# Nanobody design against a Bacillus cereus group DNA-binding protein

Target, a DNA-binding protein from the Bacillus cereus group: MNIQLEPSDIDVIVETIVGKLYEKLAPQMVELIGDLMQPDELLDKQRVYKEVFNCTATTFEDLYYSRPDFPVFDPGVRPDGSKAKLRFSRKAIEKWIAENGKTRSELF

Starting nanobody, numbered sequentially like the target: DVQLQESGGGLVQAGGSLRLSCAASGSISSLDAIGWWRQAPGKEREFVARIGRSGLTILADSVKGRFTISIDSAENTLALQMNRLKPEDTAVYYCFAYGDSSYWGQGTQVTVSS

This is the structural model for those sequences.
């Protein structure tokens, strides 16, 4: 080796870089890990309006479900030919809520 | 299971009017919502209008003021009154409903000549 930094200089540089990277990435990584560790649920309509929106069926239908982009999971046709009931992904609905949220300045 | 059957499609001149109907085999009052989507050649399906259990109607911006959606509970039919039609309204119109599951009709062709 022709030129070497002092070991303490290298340690300080590495710790500083790792610390700054961690500060920038950790919030995003914590959110991603939380999403991966929390399993999704397929809900029926009653659980959606009671547990996710905390409202009545009529309020849910009028304000949220009526929207054409509201996420619905249609399982399709069962092996016996009958149509399966519609289900609702908790994570898809939560994402839909986040995407349709506005700050107060955006409302005007 | 609910079966949906559209009628009333056809050819109409621009500026004209057309009324689509959708007959349901089950009670419309048991559905969460019923409405219309359309698909023009080479395009994806586009929402047109729906009416919910409470009677609240929602129309796409492109048809507001020109189209009216209604339910005749006595005849168990959904109607779409289409006024001041434009060539860009040319599409296959599908009746659509939500209840315990989702249901689609076979579609009816609407063609608006310029």
């Amino acid at each position: 080796m022709n030129i070497q930094l002092e070991p303490s200089d290298i340690d300080v540089i590495v710790e500083t870089i790792v610390g700054k990277l961690y500060e920038k990435l950790a919030p995003q990584m914590v959110e991603l890990i939380g999403d991966l560790m929390q399993p999704d649920e397929l809900l029926d309509k009653q659980r959606v309006y009671k547990e996710v929106f905390n409202c009545t069926a009529t309020t849910f239908e009028d304000l949220y479900y009526s929207r054409p982009d509201f996420p619905v999971f249609d399982p399709g046709v069962r092996p016996d030919g009958s149509k399966a009931k519609l289900r609702f992904s908790r994570k898809a609905i939560e994402k839909w809520i986040a995407e349709n949220g506005k700050t107060r300045s955006e409302l005007f | 299971d609910v079966q949906l059957q559209e009628s009333g499609g056809g050819l109409v001149q621009a500026g004209g009017s057309l009324r689509l109907s959708c007959a349901a085999s089950g009670s419309i009052s048991s559905l969460d919502a019923i409405g219309w989507w359309r698909q023009a050649p080479g395009k994806e399906r586009e929402f047109v209008a729906r009416i919910g259990r409470s009677g609240l109607t929602i129309l796409a911006d492109s048809v507001k003021g020109r189209f009216t959606i209604s339910i005749d509970s006595a005849e168990n039919t959904l109607a779409l009154q289409m006024n001041r039609l434009k060539p860009e309204d040319t599409a296959v119109y599908y009746c659509f409903a939500y209840g315990d599951s989702s249901y689609w009709g076979q579609g009816t062709q609407v063609t608006v000549s310029s």

Nothing here is measured at the bench; all structures and effects on binding are computed predictions.

## Positions 33 and 50 in CDR1 and CDR2

The first candidate changes the binder's Ala33 to Val, and is predicted to bind about as well as before. Neither version settles reliably on the target, so no contacts can be compared. The starting design remains the reference.

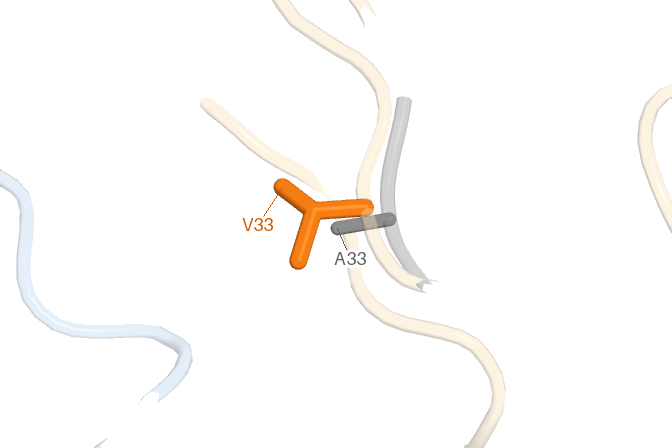
Ala33 to Val, with old side chain gray and new orange; target residues, blue in these close-ups, are too distant to draw here. Dashes in these pictures mark polar contacts in a single prediction; the description keeps to bonds found in a majority of the models.

Pairing Ala33 to Val with Arg50 to His appears to boost predicted binding. A defined complex emerges, with Val33 against target Tyr65 and Ser66, and His50 hydrogen-bonded to the Ser66 backbone. Since Val33 alone made little difference, the compact histidine probably fits where a long, charged arginine does not, perhaps with the valine's help. This pair becomes the reference.

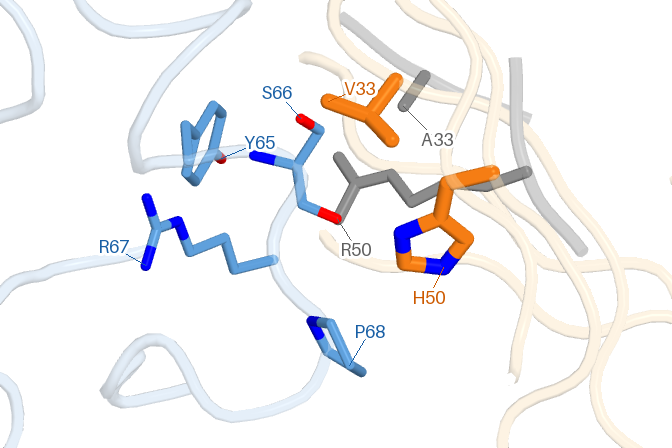
Arg50 to His and Ala33 to Val, near target Tyr65, Ser66, Arg67 and Pro68.

## CDR3 and its neighbors in CDR2

The candidate with Tyr98 to Gly and Ser101 to Val is set against the reference, and its modelled binding is inferior. Tyr98 lay against target Tyr65, Val72 and Leu86, while Ser101 touched Lys83 and hydrogen-bonded to the Ala84 backbone. Glycine offers no side chain and valine no hydroxyl, so either could explain why the placement becomes uncertain.

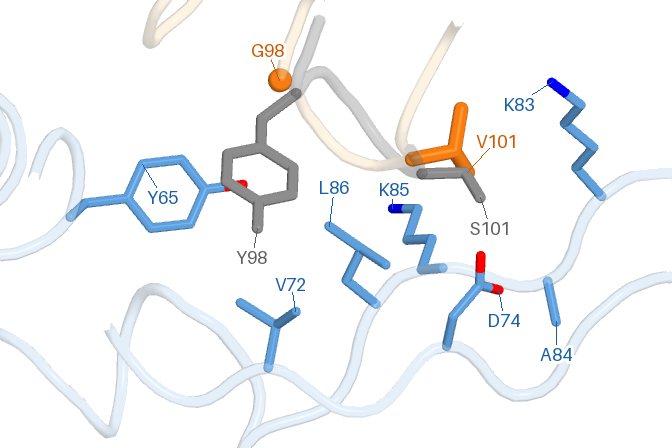
Ser101 to Val and Tyr98 to Gly, with target Tyr65, Val72, Lys83, Ala84 and Leu86.

With His50 to Arg, Leu56 to Ile, Tyr98 to Ile and Ser102 to Met, the binder ends up binding far worse in the prediction. No dependable complex remains. Restoring arginine gives up the histidine's bond to target Ser66, and methionine cannot repeat the serine's bond to target Asp74. The isoleucines also reshape contacts at target Asp62 and Tyr65, so the cause cannot be isolated.

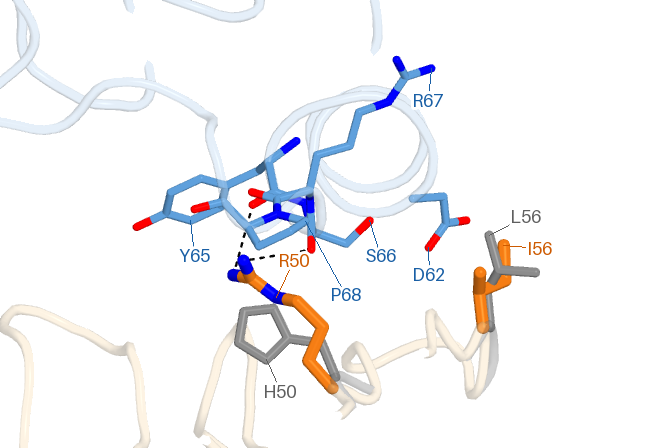
His50 to Arg and Leu56 to Ile, near target Asp62, Ser66 and Pro68.

Ser102 to Asp, alone, appears to compromise predicted binding severely. The serine hydrogen-bonded to target Asp74 and, through its backbone, to Lys83; the variant has no clear docking position. A short side chain probably holds its new negative charge too near Asp74.

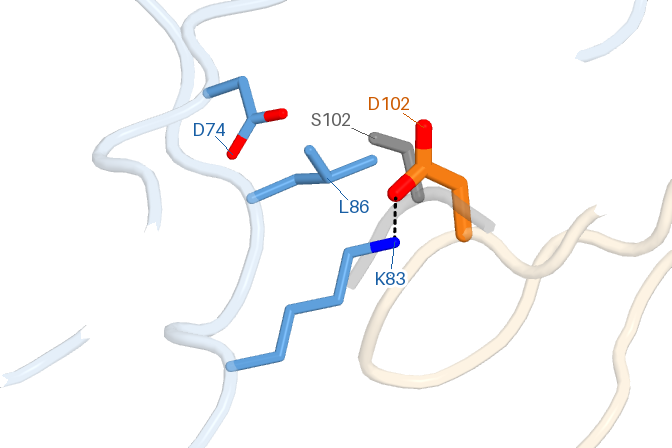
Ser102 to Asp, beside target Asp74, Lys83 and Leu86.

Next come Leu56 to Arg and Tyr103 to Pro, and computed binding is far inferior. Leu56 rested on target Asp62, and Tyr103 on target Lys83. Arginine might be expected to suit an aspartate, yet the binder loses its defined position. Proline removes the aromatic ring and may distort the end of CDR3, but the effects are inseparable.

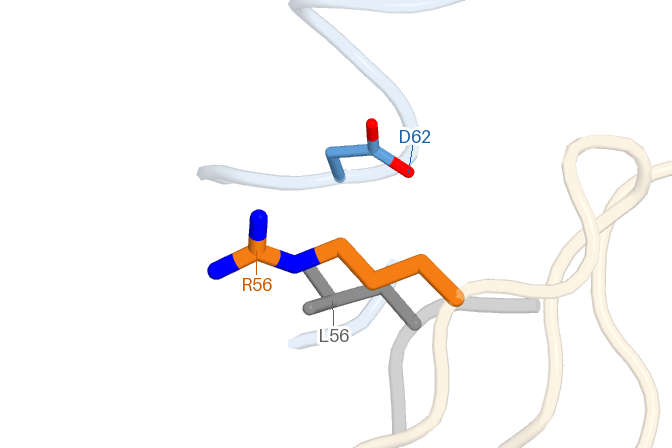
Leu56 to Arg, beside target Asp62.

## Around the target's Lys45 and Glu61

As for Asp32 to Thr with His50 to Gly, the binder is expected to bind much worse. Asp32 formed a salt bridge with target Lys45 and touched Tyr65 and Glu61, despite sharing the glutamate's charge. Threonine removes that bridge, glycine removes the ring that bonded to target Ser66, and the complex is no longer well defined.

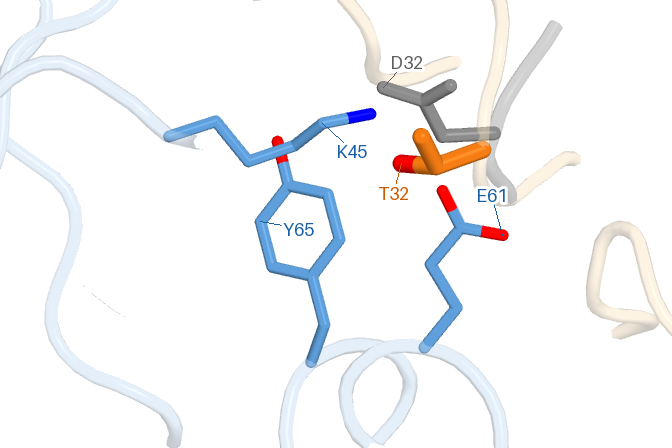
Asp32 to Thr, overlaid on the earlier pose with target Lys45, Glu61 and Tyr65.

Asp32 to Leu with Arg53 to Glu appears to weaken predicted binding greatly. Both old residues made salt bridges, Asp32 with target Lys45 and Arg53 with target Glu61. Leucine is uncharged, and the new glutamate would face a like charge. Either could account for the lack of a stable placement.

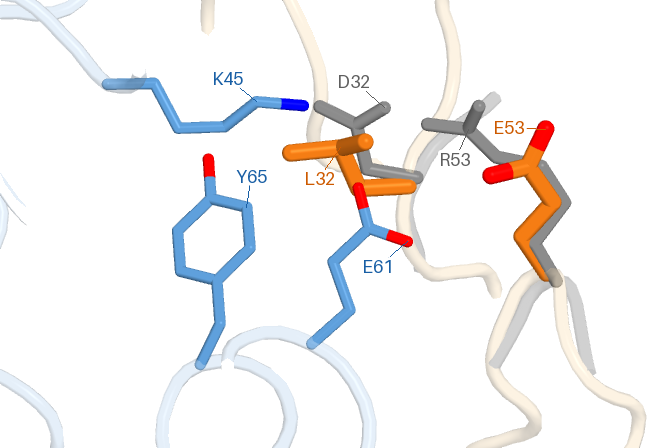
Asp32 to Leu and Arg53 to Glu, overlaid on the earlier pose with target Lys45, Glu61 and Tyr65.

## The target's Lys83 to Leu86 loop and the Tyr65 patch

The Asp100 to Tyr and Ser102 to Thr candidate proves inferior to the reference in computed binding. Tyr100 keeps the backbone pairing with target Leu86, hydrogen-bonds to Arg78 and lies along Ala84 and Lys85. Thr102, however, loses the bond to target Asp74. Elsewhere, binder Asp32, Val33 and Ile58 lose contact with target Glu61, Ser66 and Arg67 respectively, although His50 now leans on Ser66. The local gains apparently fail to cover these losses.

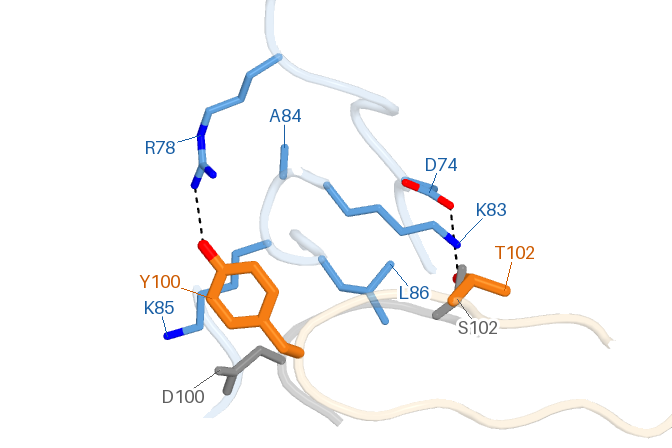
Asp100 to Tyr and Ser102 to Thr, with target Asp74, Arg78 and Lys83 through Leu86.

With Asp32 to Ile as its only change, the binder ends up far worse in predicted binding. Isoleucine could cover target Tyr65 but cannot pair with Lys45, and no reliable complex forms. In this reference, the salt bridge seems to matter more than added hydrophobic surface.

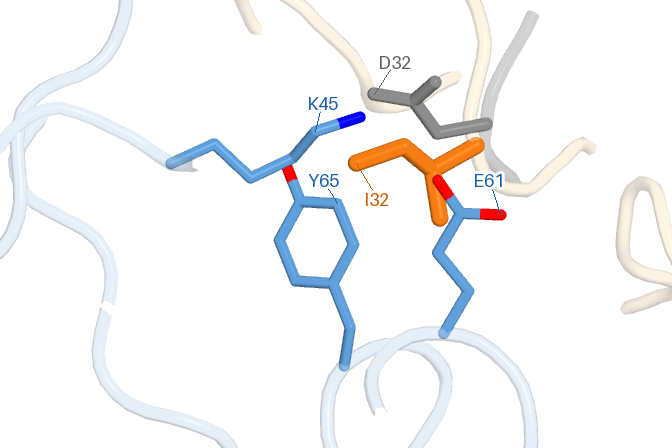
Asp32 to Ile, overlaid on the earlier pose with target Lys45, Glu61 and Tyr65.

Tyr98 to Leu appears to boost modelled binding substantially. Leucine keeps the contact with target Tyr65 but gives up Val72 and Leu86, while the binder's Asp1 gains a hydrogen bond to the target's Lys83 backbone. Lost contacts do not explain such a gain; perhaps a medium-sized hydrophobic side chain lets CDR3 seat more comfortably than the ring did. Leu98 joins the reference.

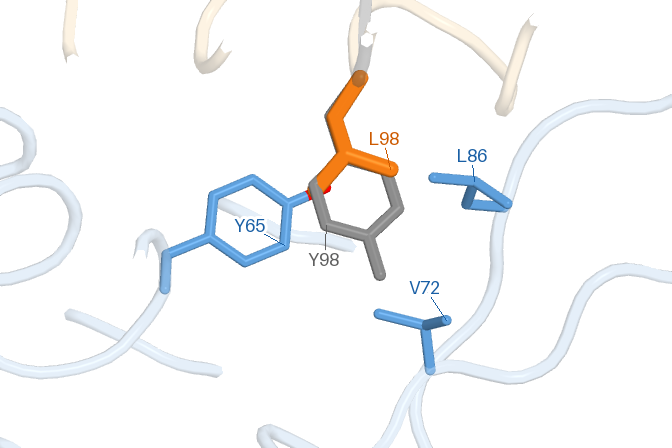
Tyr98 to Leu, with target Tyr65, Val72 and Leu86.

## CDR2 along the target's Glu61 to Arg67

A candidate combining Arg53 to Tyr, Ser54 to Lys, Leu56 to Arg and Ser102 to Arg is far inferior in predicted binding. The old residues supplied a salt bridge to target Glu61, a hydrogen bond and close contact at Asp62, and a hydrogen bond to Asp74. The new positive charges look complementary, but the binder finds no convincing position. Long side chains may crowd sites that smaller ones fitted.

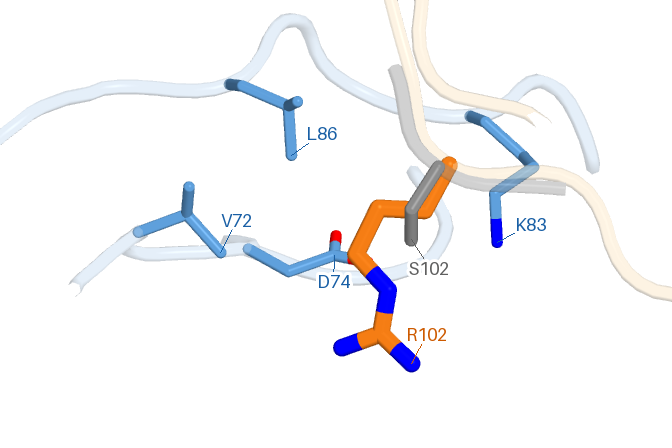
Ser102 to Arg, overlaid on the earlier pose with target Val72, Asp74, Lys83 and Leu86.

As for Ile58 to Thr, the binder is predicted to bind worse. Isoleucine sat against target Ser66 and Arg67, whereas the smaller, polar threonine only grazes Ser66. Binder Asp32 also loses its packing against target Lys45. Reduced coverage plausibly explains the decline in this setting.

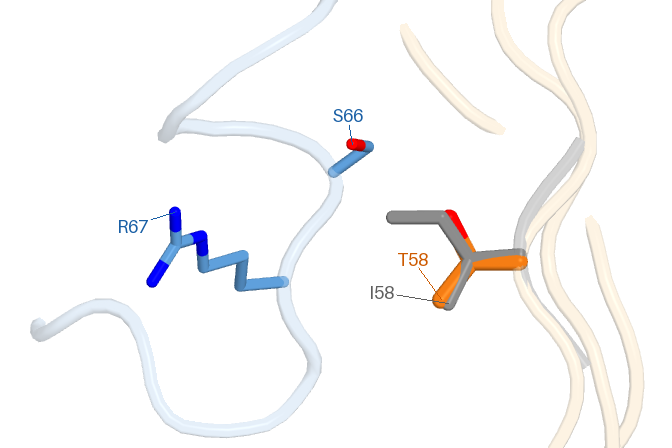
Ile58 to Thr, beside target Ser66 and Arg67.

## CDR1 and CDR3 across the site

Together, Asp32 to Ile, Ile58 to Thr, Gly99 to Asp and Ser102 to Glu appear to improve predicted binding. Ile32 touches target Glu61 and Tyr65 without the old charge repulsion, and binder Asp100 takes over the salt bridge to Lys45, which may be why isoleucine is now tolerated. Gly99 only brushed target Leu86, whereas the Asp99 backbone hydrogen-bonds to Tyr65. Glu102 keeps the backbone bond to target Lys83 and reaches Leu86; its extra length may make nearby Asp74 more bearable than it was for aspartate.

Binder Arg53 adds a salt bridge to target Asp62 and is no longer close to Lys45. Meanwhile Thr58 has no lasting contact, Val33 leaves target Tyr65, and His50 loses its bond to Ser66. Ile32 and Thr58 each fared badly alone, so the gain belongs to the combination, and all four changes enter the reference.

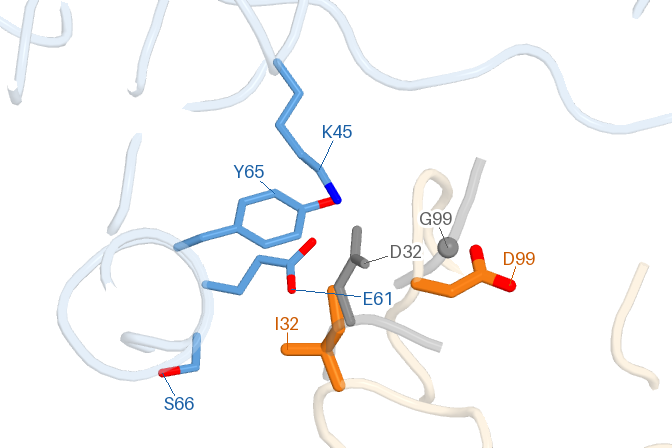
Asp32 to Ile and Gly99 to Asp, with target Lys45, Glu61, Tyr65 and Ser66.

Set against this reference, the candidate with Asp99 to Trp and Ser101 to Trp shows far inferior computed binding. Trp99 retains the backbone bond to target Tyr65. Trp101 keeps the bond to the Ala84 backbone and adds contacts with target Lys83 and Lys85. However, binder Asp1 loses its hold on target Ser82 and Lys83, suggesting that the added bulk displaces the binder's N-terminus.

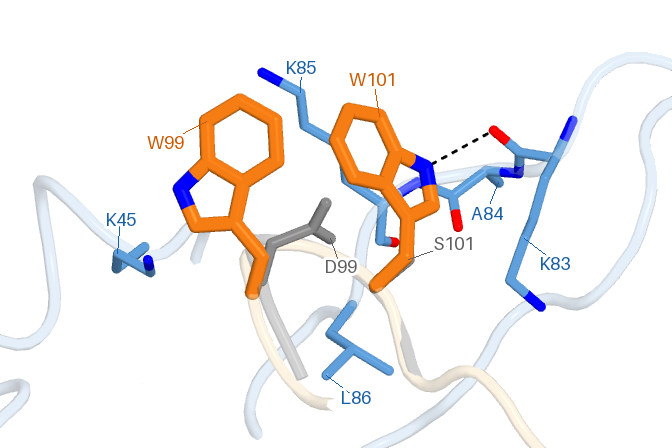
Ser101 to Trp and Asp99 to Trp, with target Lys45 and Lys83 through Leu86.

With Ile32 to Asn, Val33 to Leu, Leu98 to Trp and Glu102 to Ile, predicted binding ends up much worse. The old side chains met target Glu61, Tyr65, Ser66 and Leu86, and the variant has no trustworthy placement. Crowding by tryptophan would fit the earlier preference for leucine over tyrosine, though any of these changes could contribute.

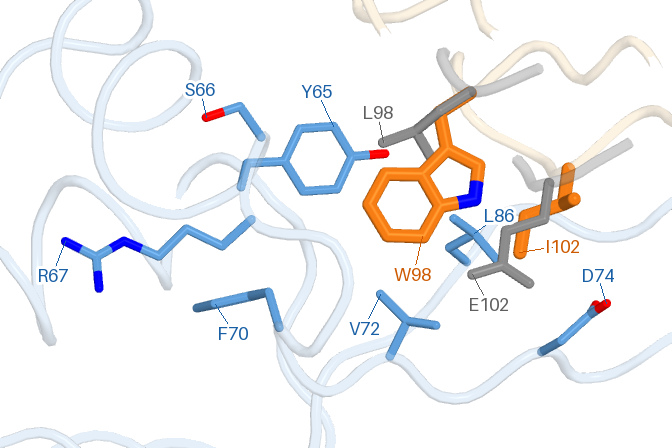
Glu102 to Ile and Leu98 to Trp, near target Tyr65, Val72, Asp74 and Leu86.

## What this target favors

The best design carries Ile32, Val33, His50, Thr58, Leu98, Asp99 and Glu102. It has a confidently modelled interface and is predicted to bind far better than the start.

Final sequence: DVQLQESGGGLVQAGGSLRLSCAASGSISSLIVIGWWRQAPGKEREFVAHIGRSGLTTLADSVKGRFTISIDSAENTLALQMNRLKPEDTAVYYCFALDDSEYWGQGTQVTVSS

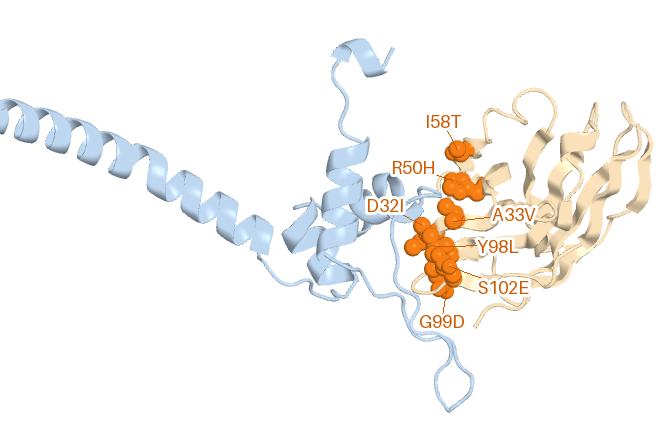
The final complex, target pale blue and binder pale orange, with side chains that differ from the start as orange spheres.

The predictions favor modest hydrophobic side chains on the target's helix: Leu98 and Ile32 against Tyr65, and Val33 against Ser66. Beside it, target Pro68 is covered by the rings of binder Trp37, Phe47 and His50.

They also favor matched charges, with binder Arg53 facing target Glu61 and Asp62, and an acidic partner for target Lys45. Asp100 fills that role and also pairs with Lys85. Position 32 tolerates a hydrophobic residue only in the design where this alternative bridge forms.

Along the target's Lys83 to Leu86 loop, the favored hold relies on hydrogen bonds involving backbone atoms from binder positions 100 to 102, with a small serine at 101 and Asp1 and Tyr103 against Lys83. Position 102 accepts serine or, in the final combination, glutamate.

The predictions argue against aspartate at 102, an aromatic ring at 98, paired tryptophans at 99 and 101, and leaving target Lys45 without a partner. Extra contacts at one spot can cost contacts elsewhere, so each side chain is best judged together with its neighbors.